Interviewer: The target is ribosomal silencing factor RsfS, from Pseudomonadota: MKSSSSPEHTPPSVPNPTSLQRWVSNPSLLAQTVIQALEDIKAKDIEQLEVRTLTSLFDTLIIASADSTRQTRALARHVEDQVRALGAPILSTEGQHSGEWILVDLGSVIVHIMQPAVRTYYDLTTLWQRPGNRPEAPPRAA

The starting nanobody, numbered sequentially along its chain, is: QVQLQESGGGLVQAGGSLRLSCAASGSISYLHPMGWYRQAPGKQREFVAISFAGITAYAGSVKGRFTISRDNAKNTVYLQMNSLEPEDTAVYYCNVATPSGSYWGQGTQVTVSA

Predicted complex (target, then binder):
């Protein structure tokens, strides 16, 4: 139960040297913030995958869906706002313009917000869980 | 807009090796899947290998013989192809998938002679 494990009113994050270092280097705290932000805007099918044993580039992959580009953009914006409030850096955000697939790079945590059709097409969960079973992707000719 | 430039193809005898390179220009990072596909004459383009944030995956027919690697600082992906067989003869295409689109190179010919 999430409510029993943490203070219910964390003030908006005010960075201090220890807290900022912990947030940037502690993917579970950062990941928890992302999950809550996605839930606030009612994302669908939220998955959190710990991938530290599969890659050295980051620790946690979070994938979520929304049916409209308005909702995907709102999700991304809210994730960014909540992460920024922690004092954690946002390294990049891509795909807001189209809204079909928005990728937010937080360093130790990577967030994909995708419309369901795009999510099914790339099947990122299967790639991380079963390397070697990459679905056939039709070429998108230039 | 992303441009991809493949290199390293050529003619090699069966059992030989080749190393393909693909350099990406534009806004590409380790978070974008980059990979290799190939198309033999009269066949559909098929998946060969992909690199995505340090995770790799391979088609079954090349597993153990081919190794994909990636230099994120140069936005370049490589395909080391060992123990080549005539069935590996194809045009090899580099691909990157991004939220803005999927991009392809022009291809590099690999020909494996018996």
């Amino acid at each position: 139960m999430k409510s029993s494990s943490s203070p219910e009113h964390t003030p908006p994050s005010v960075p201090n040297p220890t807290s900022l270092q912990r947030w940037v280097s502690n993917p579970s705290l950062l990941a928890q913030t992302v999950i809550q932000a996605l839930e606030d805007i009612k994302a669908k099918d939220i998955e959190q995958l710990e991938v530290r044993t599969l890659t050295s580039l980051f620790d946690t992959l979070i994938i979520a869906s929304a049916d409209s580009t308005r909702q995907t953009r709102a999700l991304a914006r809210h994730v960014e706002d909540q992460v920024r409030a922690l004092g954690a850096p946002i390294l990049s955000t891509e795909g807001q313009h189209s809204g079909e697939w928005i990728l937010v790079d937080l360093g130790s945590v990577i967030v994909h917000i995708m419309q369901p059709a795009v999510r099914t097409y790339y099947d990122l969960t299967t790639l991380w869980q079963r390397p070697g079973n990459r679905p056939e992707a039709p070429p998108r000719a230039a | 807009q992303v441009q991809l430039q493949e290199s390293g193809g050529g003619l090699v005898q069966a059992g030989g090796s080749l190393r393909l390179s693909c350099a990406a220009s534009g806004s590409i990072s380790y978070l974008h899947p980059m990979g290799w596909y190939r198309q033999a004459p009269g066949k559909q383009r098929e998946f060969v290998a992909i690199s995505f944030a340090g995770i790799t995956a391979y088609a079954g027919s090349v597993k153990g013989r081919f190794t994909i690697s990636r230099d994120n600082a140069k936005n370049t992906v490589y395909l080391q192809m060992n123990s080549l067989e005539p069935e590996d003869t194809a045009v090899y295409y580099c691909n990157v998938a991004t939220p803005s689109g999927s991009y392809w190179g022009q291809g590099t010919q690999v020909t494996v002679s018996a």

Designer: All structures and binding outcomes here are computed predictions, untested by experiment.

Interviewer: The first candidate is L31V, in the nanobody's CDR1. Which binds more strongly, this or the starting design?

Designer: The starting design has no reliable pose, so the leucine's contacts are unknown. The two are predicted to be about equivalent. The smaller valine leaves the pose unresolved, and leucine stays.

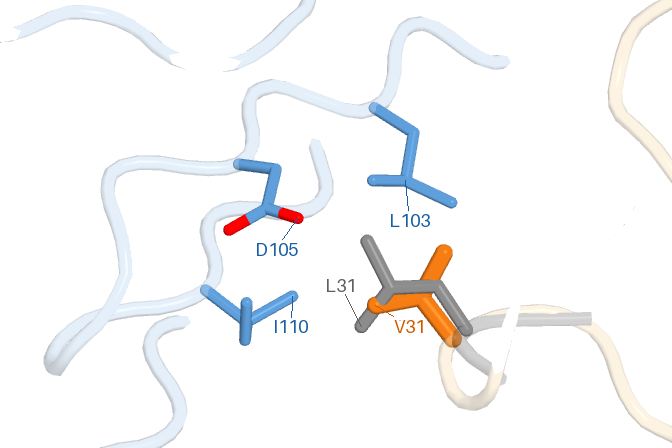
L31V near target L103, D105 and I110, with the old side chain gray, the new one orange and target residues blue. In every panel, a dashed line is a polar contact in that particular model; a bond that most other predictions lack is treated as absent in the text.

Interviewer: Is P99I, in CDR3, a favourable change?

Designer: The proline's partners are also uncertain. The change is predicted to be unfavourable and is dropped. Proline may help shape the loop, but neither version docks reliably enough for contacts to explain the loss.

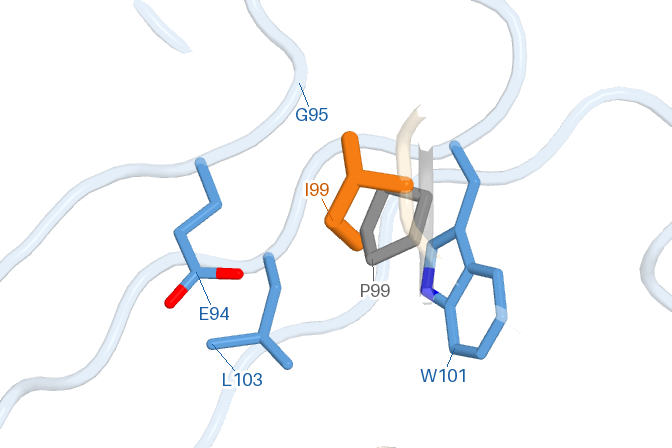
P99I near target E94, G95, W101 and L103.

Interviewer: Briefly, what does A53V in CDR2 do to binding?

Designer: The alanine has no dependable contacts, and the change has essentially no predicted effect. The slightly larger valine does not settle the pose, so alanine stays.

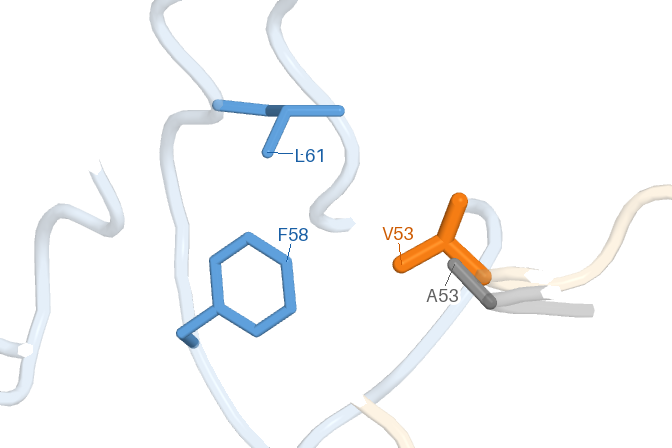
A53V near target F58 and L61, with the old binder laid onto the new pose.

Interviewer: Would you expect L31I to improve, impair or maintain binding?

Designer: Compared with that same unplaced leucine, it is expected to maintain binding. Isoleucine does take a defined position against target L103 and I110, suggesting a hydrophobic patch there, but it is not adopted.

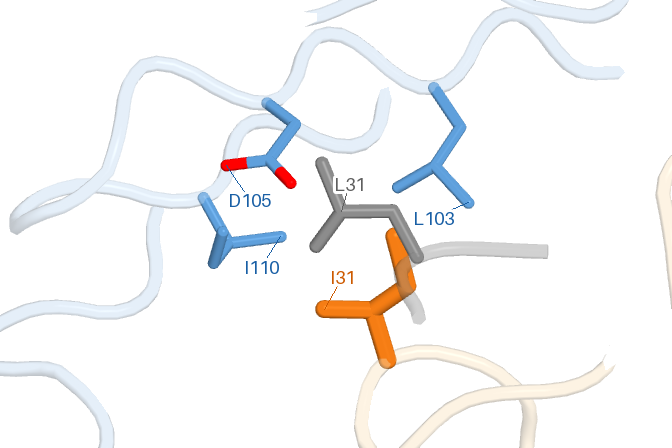
L31I near target L103, D105 and I110.

Interviewer: Rank S29A, in CDR1, against the starting design.

Designer: I cannot assign contacts to the serine. Predicted binding is about equal, and removing the hydroxyl leaves the docking uncertain. The starting sequence remains the best design so far.

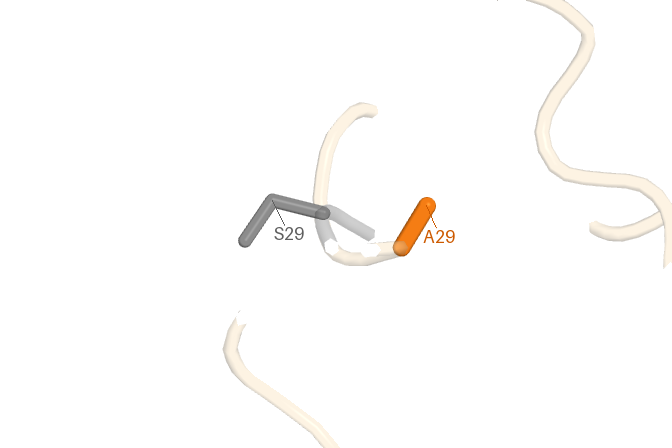
S29A, with the old binder laid onto the new pose and no target residue close enough to draw.

Interviewer: Does A57N, in CDR2, count as favourable?

Designer: This alanine has no established partners either. Yes, predicted binding improves, and the change is carried forward. The asparagine only grazes target L127, too little contact to explain the gain.

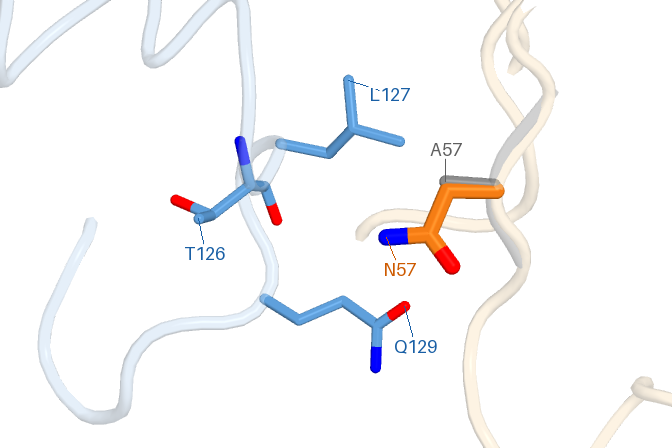
A57N near target T126, L127 and Q129, with the old binder laid onto the new pose.

Interviewer: The next candidate combines A53G with S102D in CDR3. In brief, what happens?

Designer: In the best design so far, binder A53 rests against target F58, and binder S102 brushes target Y122. The pair improves predicted binding, and both are kept alongside A57N. The glycine's backbone hydrogen-bonds to target T55, while the aspartate sits more fully against target Y122. Either could be responsible, since they arrive together.

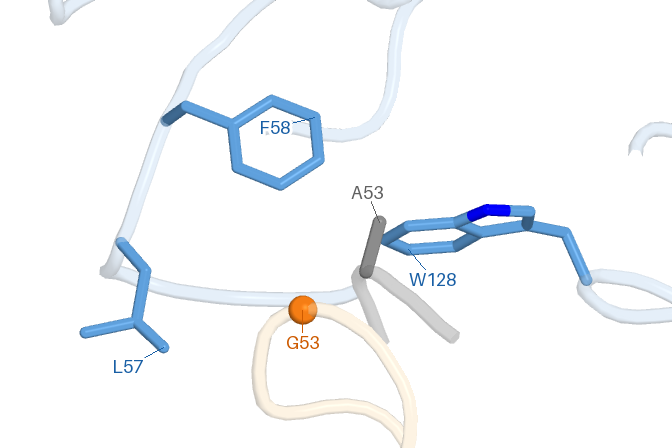
A53G near target L57, F58 and W128.

Interviewer: Estimate the effect of I55Y, in CDR2.

Designer: The isoleucine lies against target L54, T55 and W128. Binding is expected to hold about level. Tyrosine keeps the contacts with target L54 and W128 but loses T55, so its ring seems to add no net benefit. Isoleucine stays.

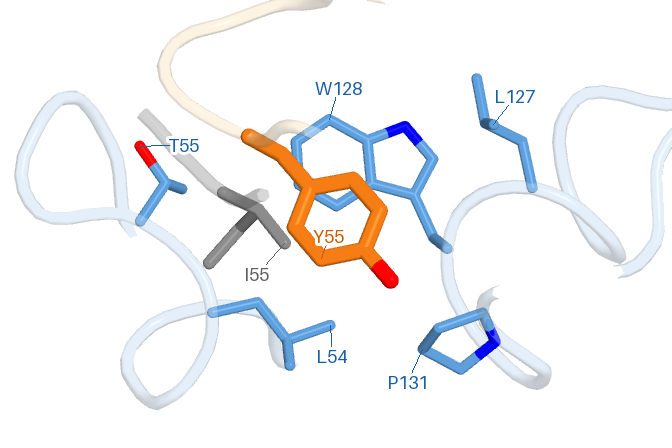
I55Y near target L54, T55, L127, W128 and P131.

Interviewer: Which binds more strongly, G53R or the best design so far?

Designer: The glycine makes that backbone hydrogen bond to target T55. The best design so far is predicted to be far stronger, and it stands. With arginine, the nanobody no longer docks convincingly. A long, charged side chain probably fits poorly by the hydrophobic surface around target F58.

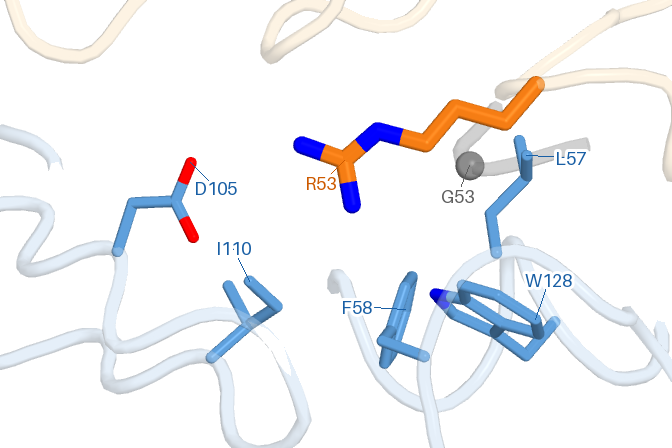
G53R laid onto the earlier design's pose, near target L57, F58, D105, I110 and W128.

Interviewer: Is G101F, in CDR3, favourable for binding?

Designer: This glycine has no consistent contact with the target. No, the change is predicted to be unfavourable and is discarded. Phenylalanine reaches target A142, and binder N57 settles against target L127, but those additions do not explain the decline. Perhaps the loop benefits from glycine's backbone freedom.

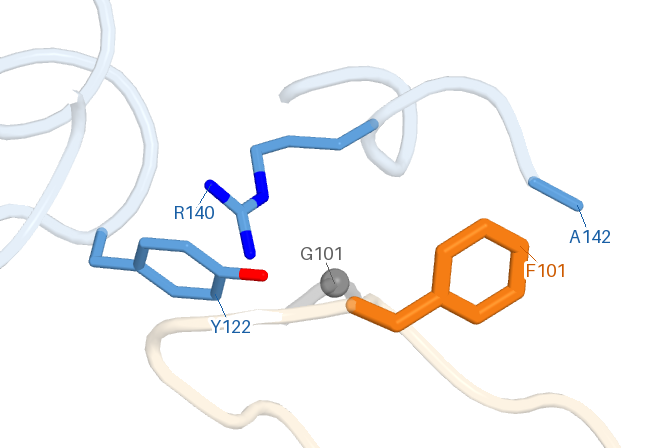
G101F near target Y122, R140 and A142.

Interviewer: Briefly, what about G53A together with G54E?

Designer: Binder G53 bonds to target T55, while binder G54 just skims target L54, T55 and L57. The pair has little predicted effect, so both glycines remain. Alanine keeps the backbone bond and adds packing against target F58 and W128. Glutamate hydrogen-bonds to target T55 and S56, including the latter's backbone, and leans on target L57. Binder W104 also meets target A137. The cost of stripping water from glutamate might offset these contacts, though the two changes cannot be separated here.

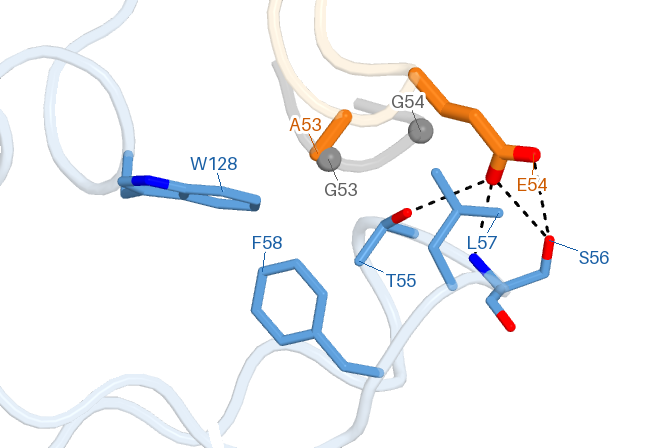
G53A and G54E near target T55, S56, L57, F58 and W128.

Interviewer: Is F52M, in CDR2, likely to improve, impair or maintain binding?

Designer: The phenylalanine sits against the target's helical residues L124, L127 and W128. Predicted binding improves greatly, making this the best design so far. Methionine touches the same residues, but the pose shifts and binder L31 leaves target L103. The partners alone do not explain the gain. My inference is that a flexible hydrophobic chain follows this surface better than a rigid ring.

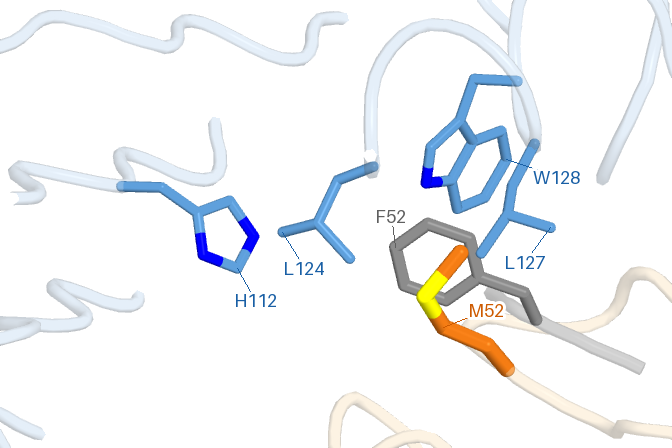
F52M near target H112, L124, L127 and W128.

Interviewer: Rank G53E against that methionine design.

Designer: The glycine still has its backbone bond to target T55. The methionine design is predicted to bind far more strongly and is retained. Glutamate gives up that bond, lies against target F58 and hydrogen-bonds to target H112. As the pose moves, binder L31 trades target F58 for L103, binder M52 loses target W128, and binder Y37 hydrogen-bonds to target R134. As with arginine, length and charge seem to be the trouble, since alanine and valine are tolerated in earlier candidates.

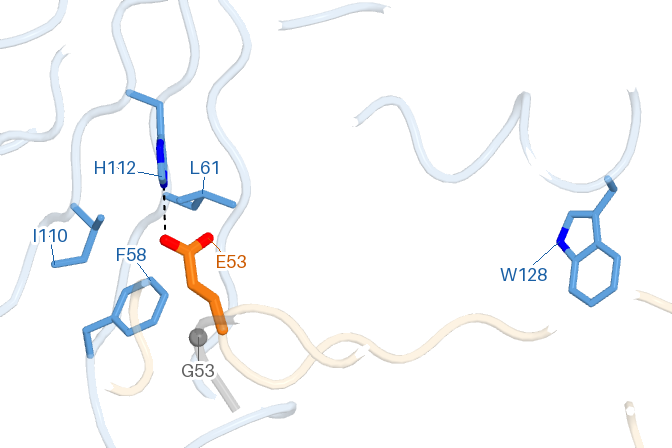
G53E near target F58, L61, I110, H112 and W128.

Interviewer: Would you call D102W favourable?

Designer: The aspartate now only lightly touches target Y121 and Y122. No, the prediction is strongly unfavourable, so aspartate stays. Tryptophan presses against both tyrosines, and in the altered pose binder L31 meets target L103 and binder I55 meets target T55. Accommodating the bulky ring may push the nanobody out of a better overall fit.

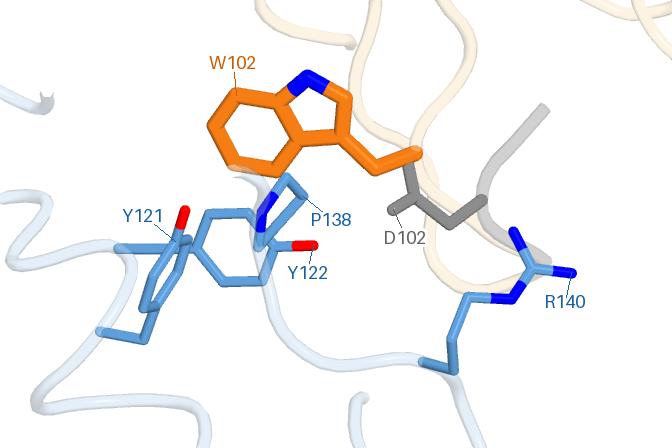
D102W near target Y121, Y122, P138 and R140.

Interviewer: In short, how does T98E in CDR3 affect binding?

Designer: The threonine makes only glancing contact with target W101. The change sharply impairs predicted binding and is not kept. Glutamate lands close to target E94, so repulsion between negative charges is the likely cause. Binder L31 also regains target L103.

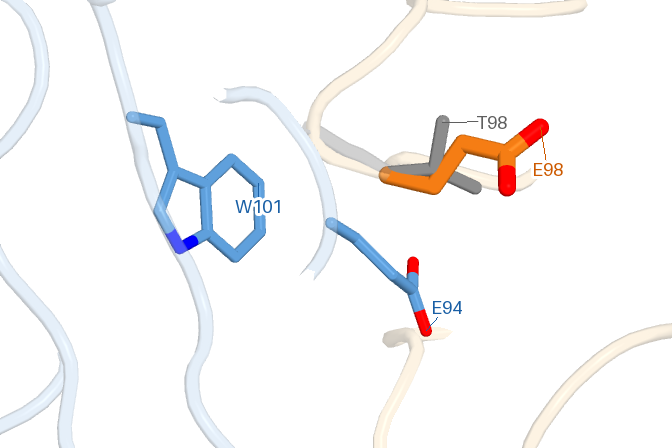
T98E near target E94 and W101.

Interviewer: What is your estimate for L31R?

Designer: The leucine nestles against target F58, D105 and I110. Binding is expected to be much weaker, so leucine stays. Arginine forms salt bridges with target E94 and D105, hydrogen-bonds to target S92, and lies along target L103 and D105. The pose shifts, with binder Y37 packing and hydrogen-bonding against target R134, and binder R45 meeting target E136. These additions apparently cannot replace the hydrophobic contact with target F58 and I110. That fits the earlier tolerance of valine and isoleucine.

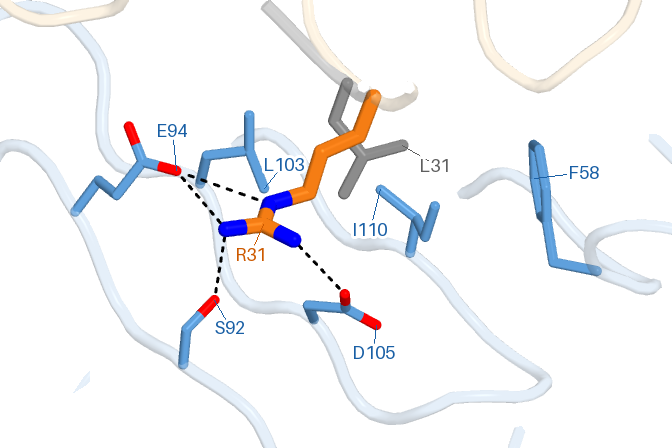
L31R near target F58, S92, E94, L103, D105 and I110.

Interviewer: Between P99Y and the best design so far, which is stronger?

Designer: The proline rests on target E94, W101 and L103. The best design so far is predicted to be much stronger, so proline stays. Tyrosine contacts target E94, G95 and W101, and the pose moves so that target L103 meets binder L31 instead. Since isoleucine also fares worse here, proline's compact ring and constrained backbone probably suit these target strands.

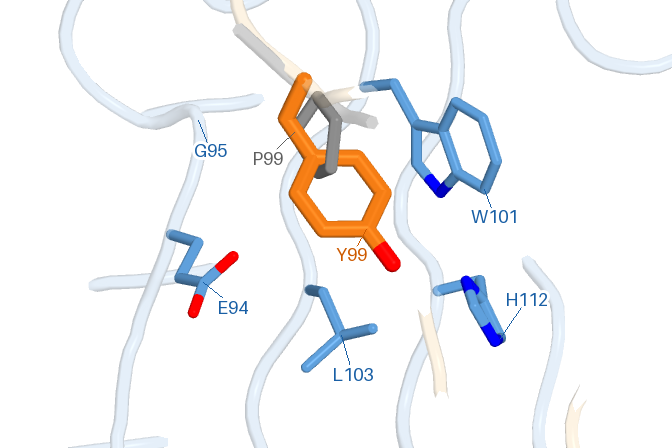
P99Y near target E94, G95, W101, L103 and H112.

Interviewer: Which design is best overall?

Designer: The one carrying F52M, A53G, A57N and S102D. Its predicted binding is far better than the starting design's, and its interface is modelled with confidence. Its sequence is: QVQLQESGGGLVQAGGSLRLSCAASGSISYLHPMGWYRQAPGKQREFVAISMGGITNYAGSVKGRFTISRDNAKNTVYLQMNSLEPEDTAVYYCNVATPSGDYWGQGTQVTVSA

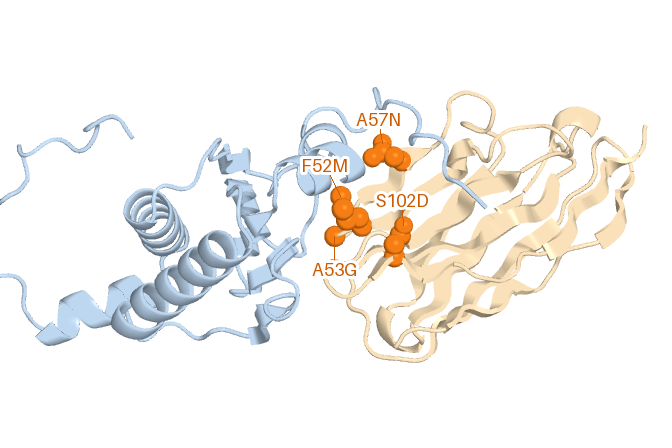
The whole final complex, with the target pale blue, the binder pale orange and side chains that differ from the start as orange spheres.

Interviewer: What does this target want from a binder?

Designer: The predictions favour a largely hydrophobic interface with a few polar anchors. In CDR1, aromatic Y30 covers target L57 and F58, and H32 hydrogen-bonds to target E94, though neither binder position is varied. Binder position 31 suits an aliphatic side chain against target F58 and I110.

In CDR2, they favour methionine over phenylalanine at 52, against target L124, L127 and W128, and a small residue at 53 whose backbone can reach target T55. Binder position 55 accepts isoleucine or tyrosine against target L54 and W128. Asparagine is preferred to alanine at binder position 57, where it ends up against target P131.

In CDR3, small A97 meets target Y122, and proline is favoured at 99, against target E94, W101 and L103.

The predictions argue against long, charged side chains at binder positions 31 and 53, a negative charge at 98, and large aromatic rings at 99, 101 and 102. They favour preserving the hydrophobic fit, even when a change offers extra hydrogen bonds or salt bridges.